An arginine, in a loop just past the end of a helix, was the most distinctive residue of the site. Around it lay two helical stretches, with leucines among their charged and polar side chains, and a second loop containing a glycine. The target was a CRISPR-associated protein from Bacteroidota, or possibly one domain of it, and the binder was a 122-residue nanobody.

Target sequence: MLLNFSNHPSSSWPENQIQWATQNYGKVEDLPFPHVDPNLNEVALDKLVDEYLHKVLEKRPKHVHIMGELTFCVALIKKLQKSGISCLASTTNRTTEDLPDGTKISKFKFVRFRHYWP

Starting nanobody: EVQLLESGGGLVQPGGSLRLSCAASGFISKYSFMSWVRQAPGKGPEWVSGIYLVFGVTYYADSVKGRFTISRDNSKNTLYLQMNSLRAEDTAVYYCAKLKSGYDDVDDFEYRGQGTLVTVSS

In silico complex, binder last:
Amino acid sequence: MLLNFSNHPSSSWPENQIQWATQNYGKVEDLPFPHVDPNLNEVALDKLVDEYLHKVLEKRPKHVHIMGELTFCVALIKKLQKSGISCLASTTNRTTEDLPDGTKISKFKFVRFRHYWP
Amino acid sequence: EVQLLESGGGLVQPGGSLRLSCAASGFISKYSFMSWVRQAPGKGPEWVSGIYLVFGVTYYADSVKGRFTISRDNSKNTLYLQMNSLRAEDTAVYYCAKLKSGYDDVDDFEYRGQGTLVTVSS
């Protein structure tokens, strides 16, 4: 089972991303990424990290797709890897389009999953 | 180098109880997830229970939930498995281990003990 711990629910993933996940990592389940209060110091952040480590471990995942606030993610990934849980990010190609009204939009296309370095 | 030594196995009647111990030597990170895995004769290994050392958070296979209790004493570097309401199907060699890929891939371990035999028979 792959646990999707990010702000992009698996129901919104493109078909090739779902196929990659199911073929390589198994069934996909979602855990919404928390709001990480920018005012937290490292001690308070670690408490939030441990709260979510507990939630992740209750799901018993073999793989965790994790993307979000960097300091939270780095702390949680370190603890997950010590527990023998594989951690992944998704990569995308970014394209920019100019709309007729002069605004710019970015589009992101899934490329692959990539393991976080241990 | 981590070494694990299981003890406390033996012969017990159905409905009986046993307490297994796993004494560890060497350094084990407080963030480690430690497991009990069992292997019945002629069957593949089965994950039984696990615990995070720093949190004391416990996990159980459905087959043992409510009957078995995993615990640890970090000051003695020791894990325990209290087994109650034992059944014939609990007959197995019981190992303590640190698994490489989480707790549902019991063949891929970082280190494991030699095991202790539990026989449940009338």

All structures were predicted, and every binding outcome was computed from those models rather than measured. Residues were numbered sequentially along each chain, not by an antibody scheme. Each mutant was a single substitution in the running best, initially the starting nanobody, which could not be placed on the target with confidence.

The first mutant changed serine 32 to tryptophan in CDR1, and predicted affinity stayed about level. The new indole only grazed target Lys82, apparently adding little useful contact for its size. Ser32 was retained.

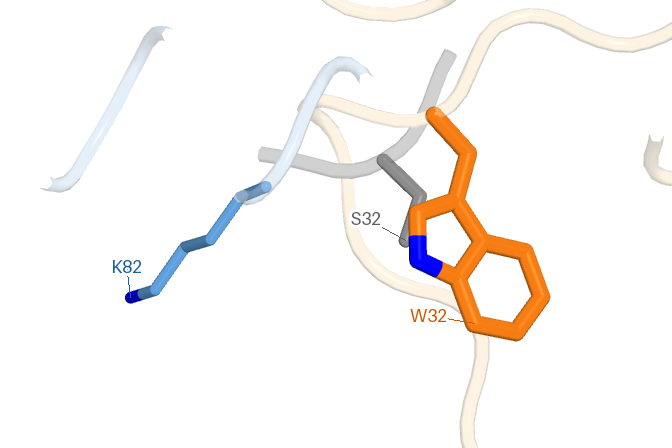
Serine 32 to tryptophan, with the old side chain in gray, the new one in orange and target Lys82 in blue. In every panel, a dashed line is a polar contact in that particular model; only those that persist from model to model count as bonds in the text.

Changing tyrosine 52 to leucine in CDR2 decreased predicted affinity. Neither version had a reliable pose, so no contact could explain the cost of trading the aromatic ring and hydroxyl for an aliphatic branch. Tyr52 stayed.

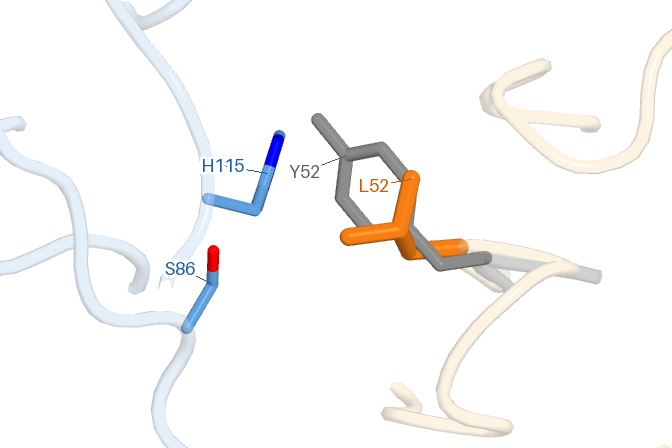
Tyrosine 52 to leucine, with the old binder laid onto the new pose beside target Ser86 and His115.

With tyrosine 31 to phenylalanine in CDR1, predicted affinity decreased. Only the hydroxyl was removed, which suggested that it mattered, but the placement was uncertain before and after, and no partner could be assigned. The substitution was dropped.

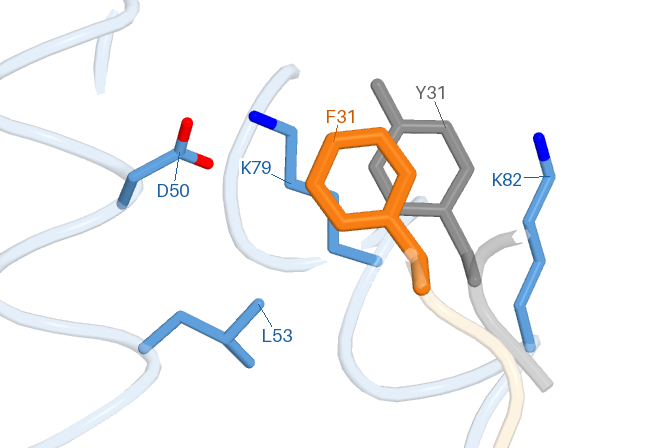
Tyrosine 31 to phenylalanine, with target Asp50, Leu53, Lys79 and Lys82.

At the same position, tyrosine 31 to tryptophan also decreased predicted affinity. The larger ring left the pose unresolved, giving no contacts to interpret. The starting nanobody remained the running best.

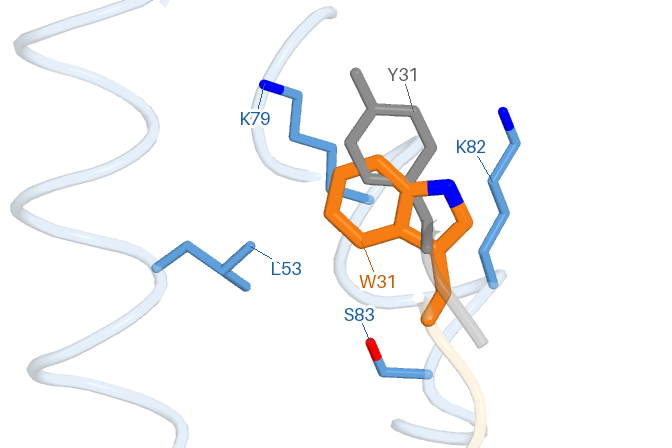
Tyrosine 31 to tryptophan, with target Leu53, Lys79, Lys82 and Ser83.

The substitution of valine 54 to isoleucine in CDR2 increased predicted affinity, and this mutant became the running best. The nanobody now took a defined pose, in which Ile54 brushed Leu53 and Leu57 on a target helix. A slightly longer hydrophobic side chain plausibly suited these leucines, although such light contact did not fully explain the gain.

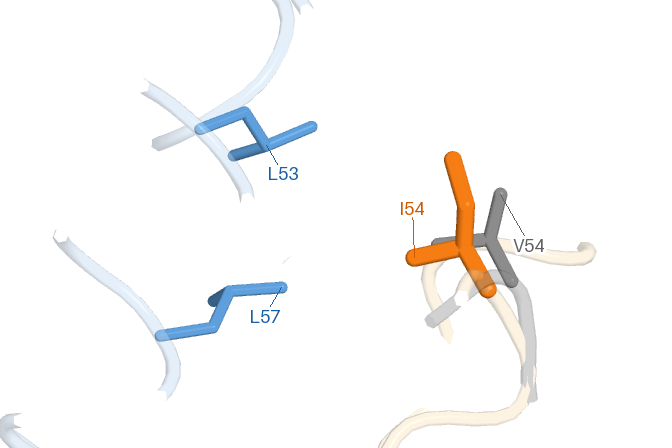
Valine 54 to isoleucine, with the old binder laid onto the new pose beside target Leu53 and Leu57.

Next along CDR2, phenylalanine 55 to histidine decreased predicted affinity sharply. Phe55 had rested against target Asp50, Leu53 and His54, whereas the mutant could not be placed reliably. The smaller, more polar imidazole was probably a poor match for that helix face. Phe55 was kept.

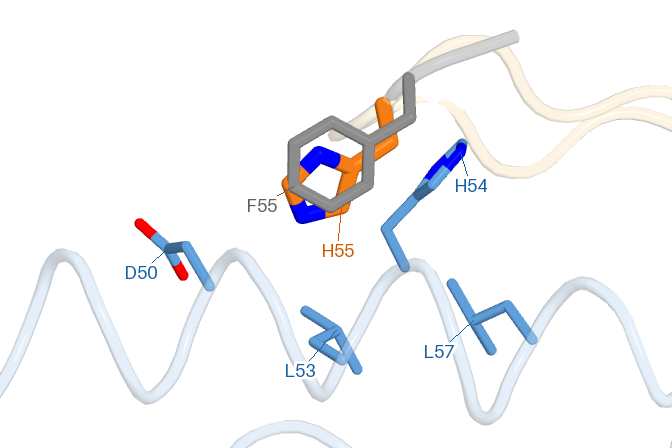
Phenylalanine 55 to histidine, with target Asp50, Leu53, His54 and Leu57.

In CDR3, aspartate 104 to proline increased predicted affinity and was carried forward with Ile54. Neither residue touched the target consistently, so the contacts gave no explanation. Proline may have stiffened the loop in a useful shape, or removing the negative charge may have helped.

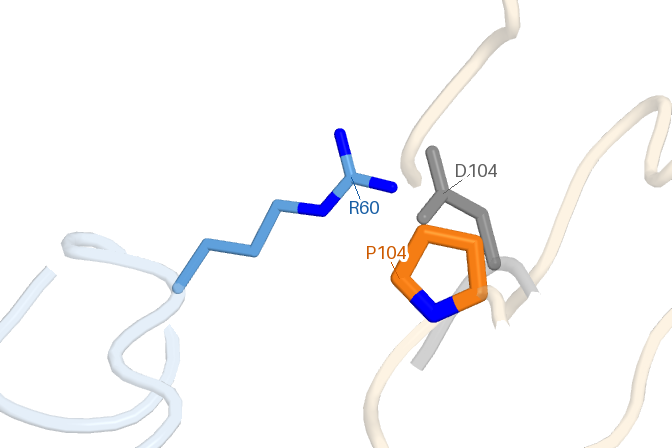
Aspartate 104 to proline, with target Arg60.

Glycine 102 to alanine, also in CDR3, brought an increase in predicted affinity. Gly102 had formed a backbone-to-backbone hydrogen bond with target Gly84, while the backbone of Ala102 bonded to target Arg60 instead. A methyl group restricts the conformations open to a backbone, and here it may have favored the one that met the arginine. Ala102 joined the running best.

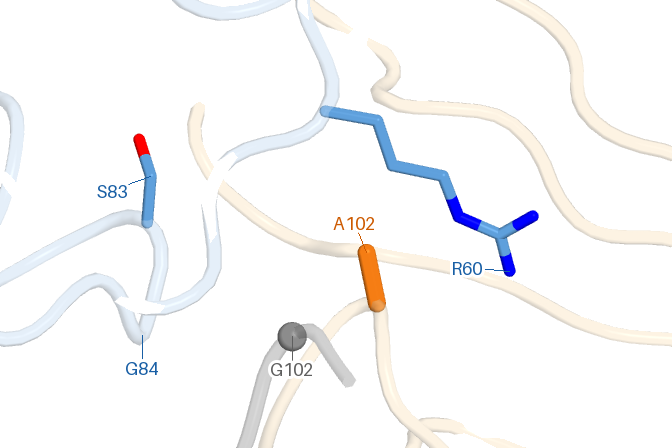
Glycine 102 to alanine, with target Arg60, Ser83 and Gly84.

The next mutant took CDR3 tyrosine 103 to asparagine, and predicted affinity increased. Tyr103 had lain across target Arg60, Pro61 and Lys62, hydrogen bonding to the Arg60 backbone. Asn103 bonded to the Pro61 backbone and still leaned on Lys62, while binder Ser101 gained contact with target Gly84. The shorter polar side chain seemed to let CDR3 fit better against both target loops, and it was carried forward.

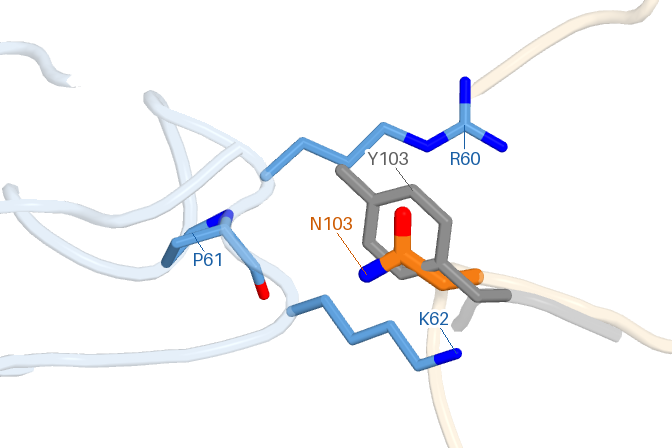
Tyrosine 103 to asparagine, with target Arg60, Pro61 and Lys62.

Changing alanine 102 to tyrosine caused a large decrease in predicted affinity. The pose shifted, Tyr102 lay against target Gly84, and the backbone hydrogen bond to target Arg60 disappeared. Binder Asn103 also lost its hold on target Pro61 and Lys62. The position apparently had room for a methyl group but not a ring, so Ala102 stayed.

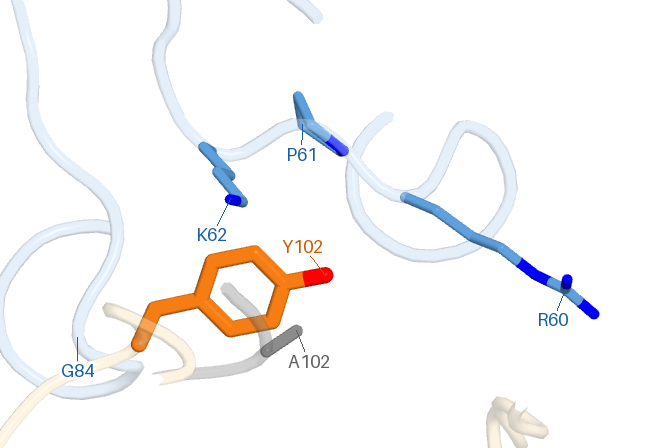
Alanine 102 to tyrosine, with the old binder laid onto the new pose beside target Arg60, Pro61, Lys62 and Gly84.

Back in CDR2, phenylalanine 55 to glycine decreased predicted affinity and was set aside. The ring's packing against target Asp50, Leu53 and His54 gave way to a backbone hydrogen bond to His54. Binder Val57 picked up contact with that histidine, but binder Tyr31 lost target Leu53. The new contacts seemingly could not make up for the nonpolar surface removed.

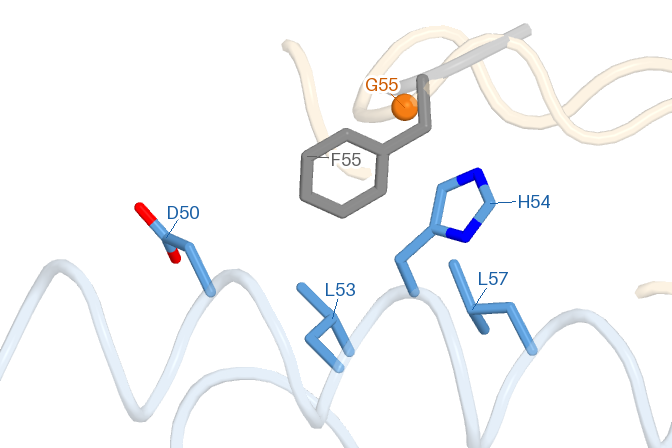
Phenylalanine 55 to glycine, with target Asp50, Leu53, His54 and Leu57.

With serine 101 to arginine in CDR3, predicted affinity decreased steeply. Ser101 had sat against target Gly84, which Arg101 hardly reached, and the hydrogen bonds from binder Ala102 and Asn103 to target Arg60 and Pro61 were lost. The long cationic side chain may have been too bulky, or repelled by target Arg60 and Lys62. The running best was unchanged.

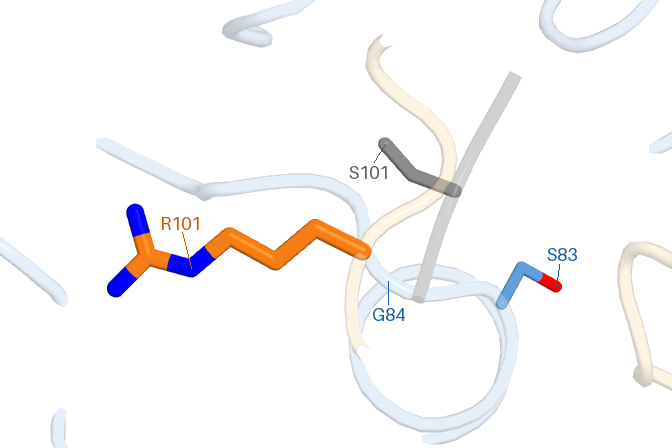
Serine 101 to arginine, with target Ser83 and Gly84.

Phenylalanine 55 to tryptophan greatly decreased predicted affinity and was not kept. The packing on target Asp50, Leu53 and His54 was replaced by an uncertain pose. Since both tryptophan and histidine had cost more than glycine, a ring of mismatched size or polarity appeared more disruptive here than no side chain at all.

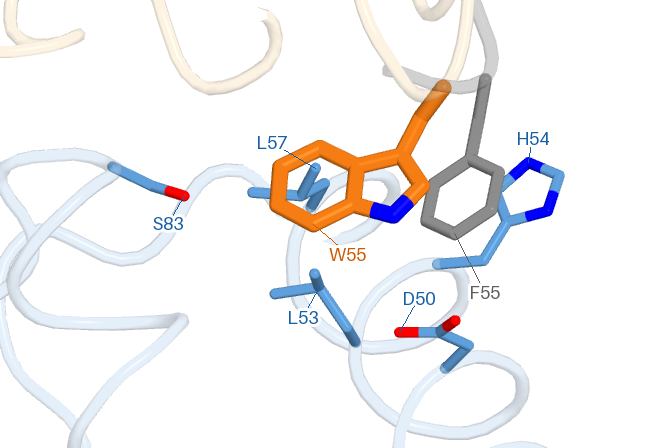
Phenylalanine 55 to tryptophan, with the mutant laid onto the earlier pose beside target Asp50, Leu53, His54, Leu57 and Ser83.

In CDR1, tyrosine 31 to aspartate produced a large decrease in predicted affinity. In the running best, Tyr31 spanned the two target helices, contacting Leu53, Lys79 and Lys82, but the mutant had no dependable pose. Although a carboxylate might seem suited to lysines, this patch probably offered mainly their aliphatic stems and the leucine as a surface for a ring. Tyr31 was retained.

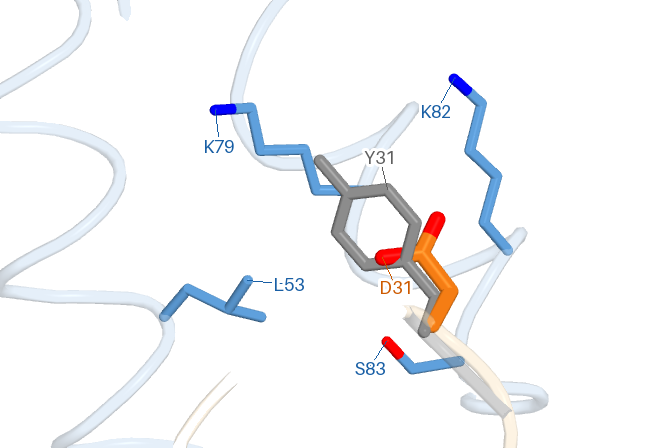
Tyrosine 31 to aspartate, with the mutant laid onto the earlier pose beside target Leu53, Lys79, Lys82 and Ser83.

For tyrosine 59 to glutamine in CDR2, predicted affinity decreased. Gln59 still lay against target Arg60 but lacked the tyrosine's hydrogen bond to the target Leu57 backbone. New hydrogen bonds joined binder Tyr31 to target Lys79 and Ser83, and the binder Thr58 backbone to Arg60. Meanwhile binder Tyr52 lost its bond to the Ser83 backbone, binder Ala102 lost its bond to Arg60, and binder Ser101 left target Gly84. Tyrosine's rigid reach may have supported the better arrangement, and Tyr59 stayed.

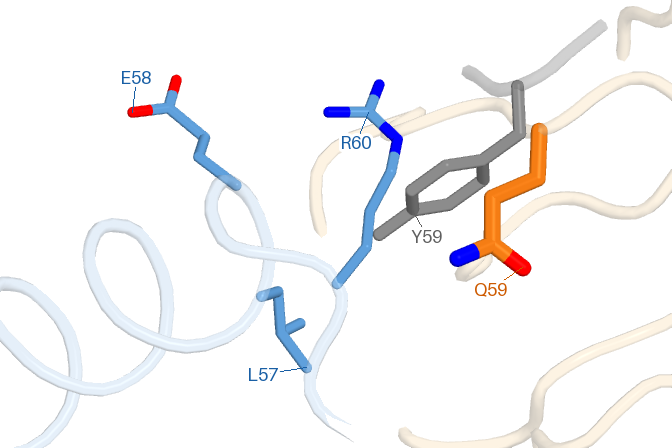
Tyrosine 59 to glutamine, with target Leu57, Glu58 and Arg60.

Valine 57 to methionine in CDR2 decreased predicted affinity by a wide margin and was discarded. Met57 kept the valine's contacts with target Leu57 and Glu58 and added His54. Binder Phe55 exchanged target Asp50 for Leu57, and the backbones of binder Tyr31 and Ala102 gained hydrogen bonds to target Ser83 and Gly84, respectively. However, binder Tyr52 again lost its bond to Ser83, and Ser101 its contact with Gly84. The longer side chain probably pushed its neighbors out of position despite the added contacts.

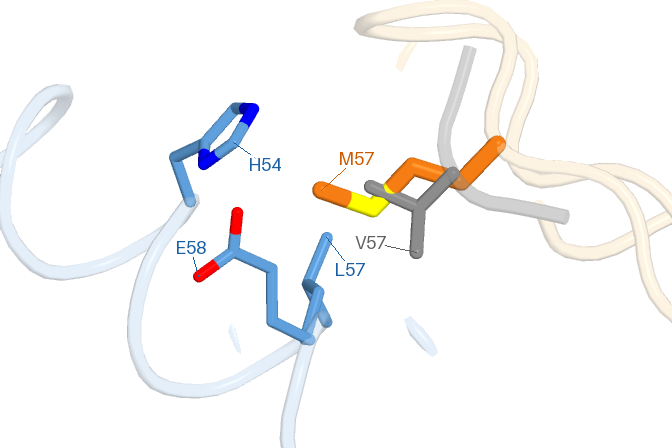
Valine 57 to methionine, with target His54, Leu57 and Glu58.

Changing tyrosine 31 to histidine led to a decrease in predicted affinity. His31 kept the contacts with target Lys79 and Lys82 but not with Leu53, suggesting that the smaller, more polar ring could not bridge the helices. Tyr31 remained.

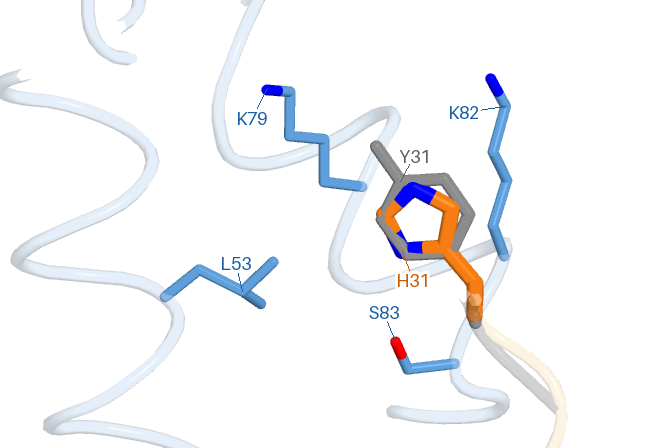
Tyrosine 31 to histidine, with target Leu53, Lys79, Lys82 and Ser83.

The best design overall combined valine 54 to isoleucine, glycine 102 to alanine, tyrosine 103 to asparagine and aspartate 104 to proline. Its predicted affinity was far above that of the start, and its interface was modelled with confidence.

Final nanobody: EVQLLESGGGLVQPGGSLRLSCAASGFISKYSFMSWVRQAPGKGPEWVSGIYLIFGVTYYADSVKGRFTISRDNSKNTLYLQMNSLRAEDTAVYYCAKLKSANPDVDDFEYRGQGTLVTVSS

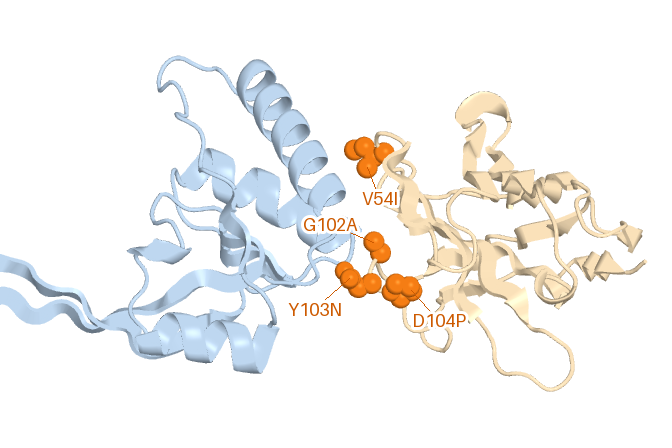
The final complex, with the target in pale blue, the binder in pale orange and the side chains that differ from the start as orange spheres.

Against the target helices, the predictions favored a largely aromatic surface from CDR1 and CDR2. Binder Tyr31 bridged target Leu53, Lys79 and Lys82, binder Phe55 covered target Asp50, Leu53 and His54, and the compact binder Val57 met target Leu57 and Glu58. Binder Tyr52 and Tyr59 combined packing with hydrogen bonds to the target backbone at Ser83 and Leu57, respectively. Isoleucine was preferred to valine at binder position 54, despite its light contact.

Against the target loops, the predictions favored small CDR3 residues: serine at 101 against target Gly84, alanine at 102 with its backbone bonded to target Arg60, and asparagine at 103 engaging target Pro61 and Lys62, followed by a proline that made no lasting contact. They disfavored bulky side chains at binder positions 101 and 102, methionine at 57, and every replacement tried for Tyr31, Tyr52, Phe55 and Tyr59, even when new contacts appeared elsewhere.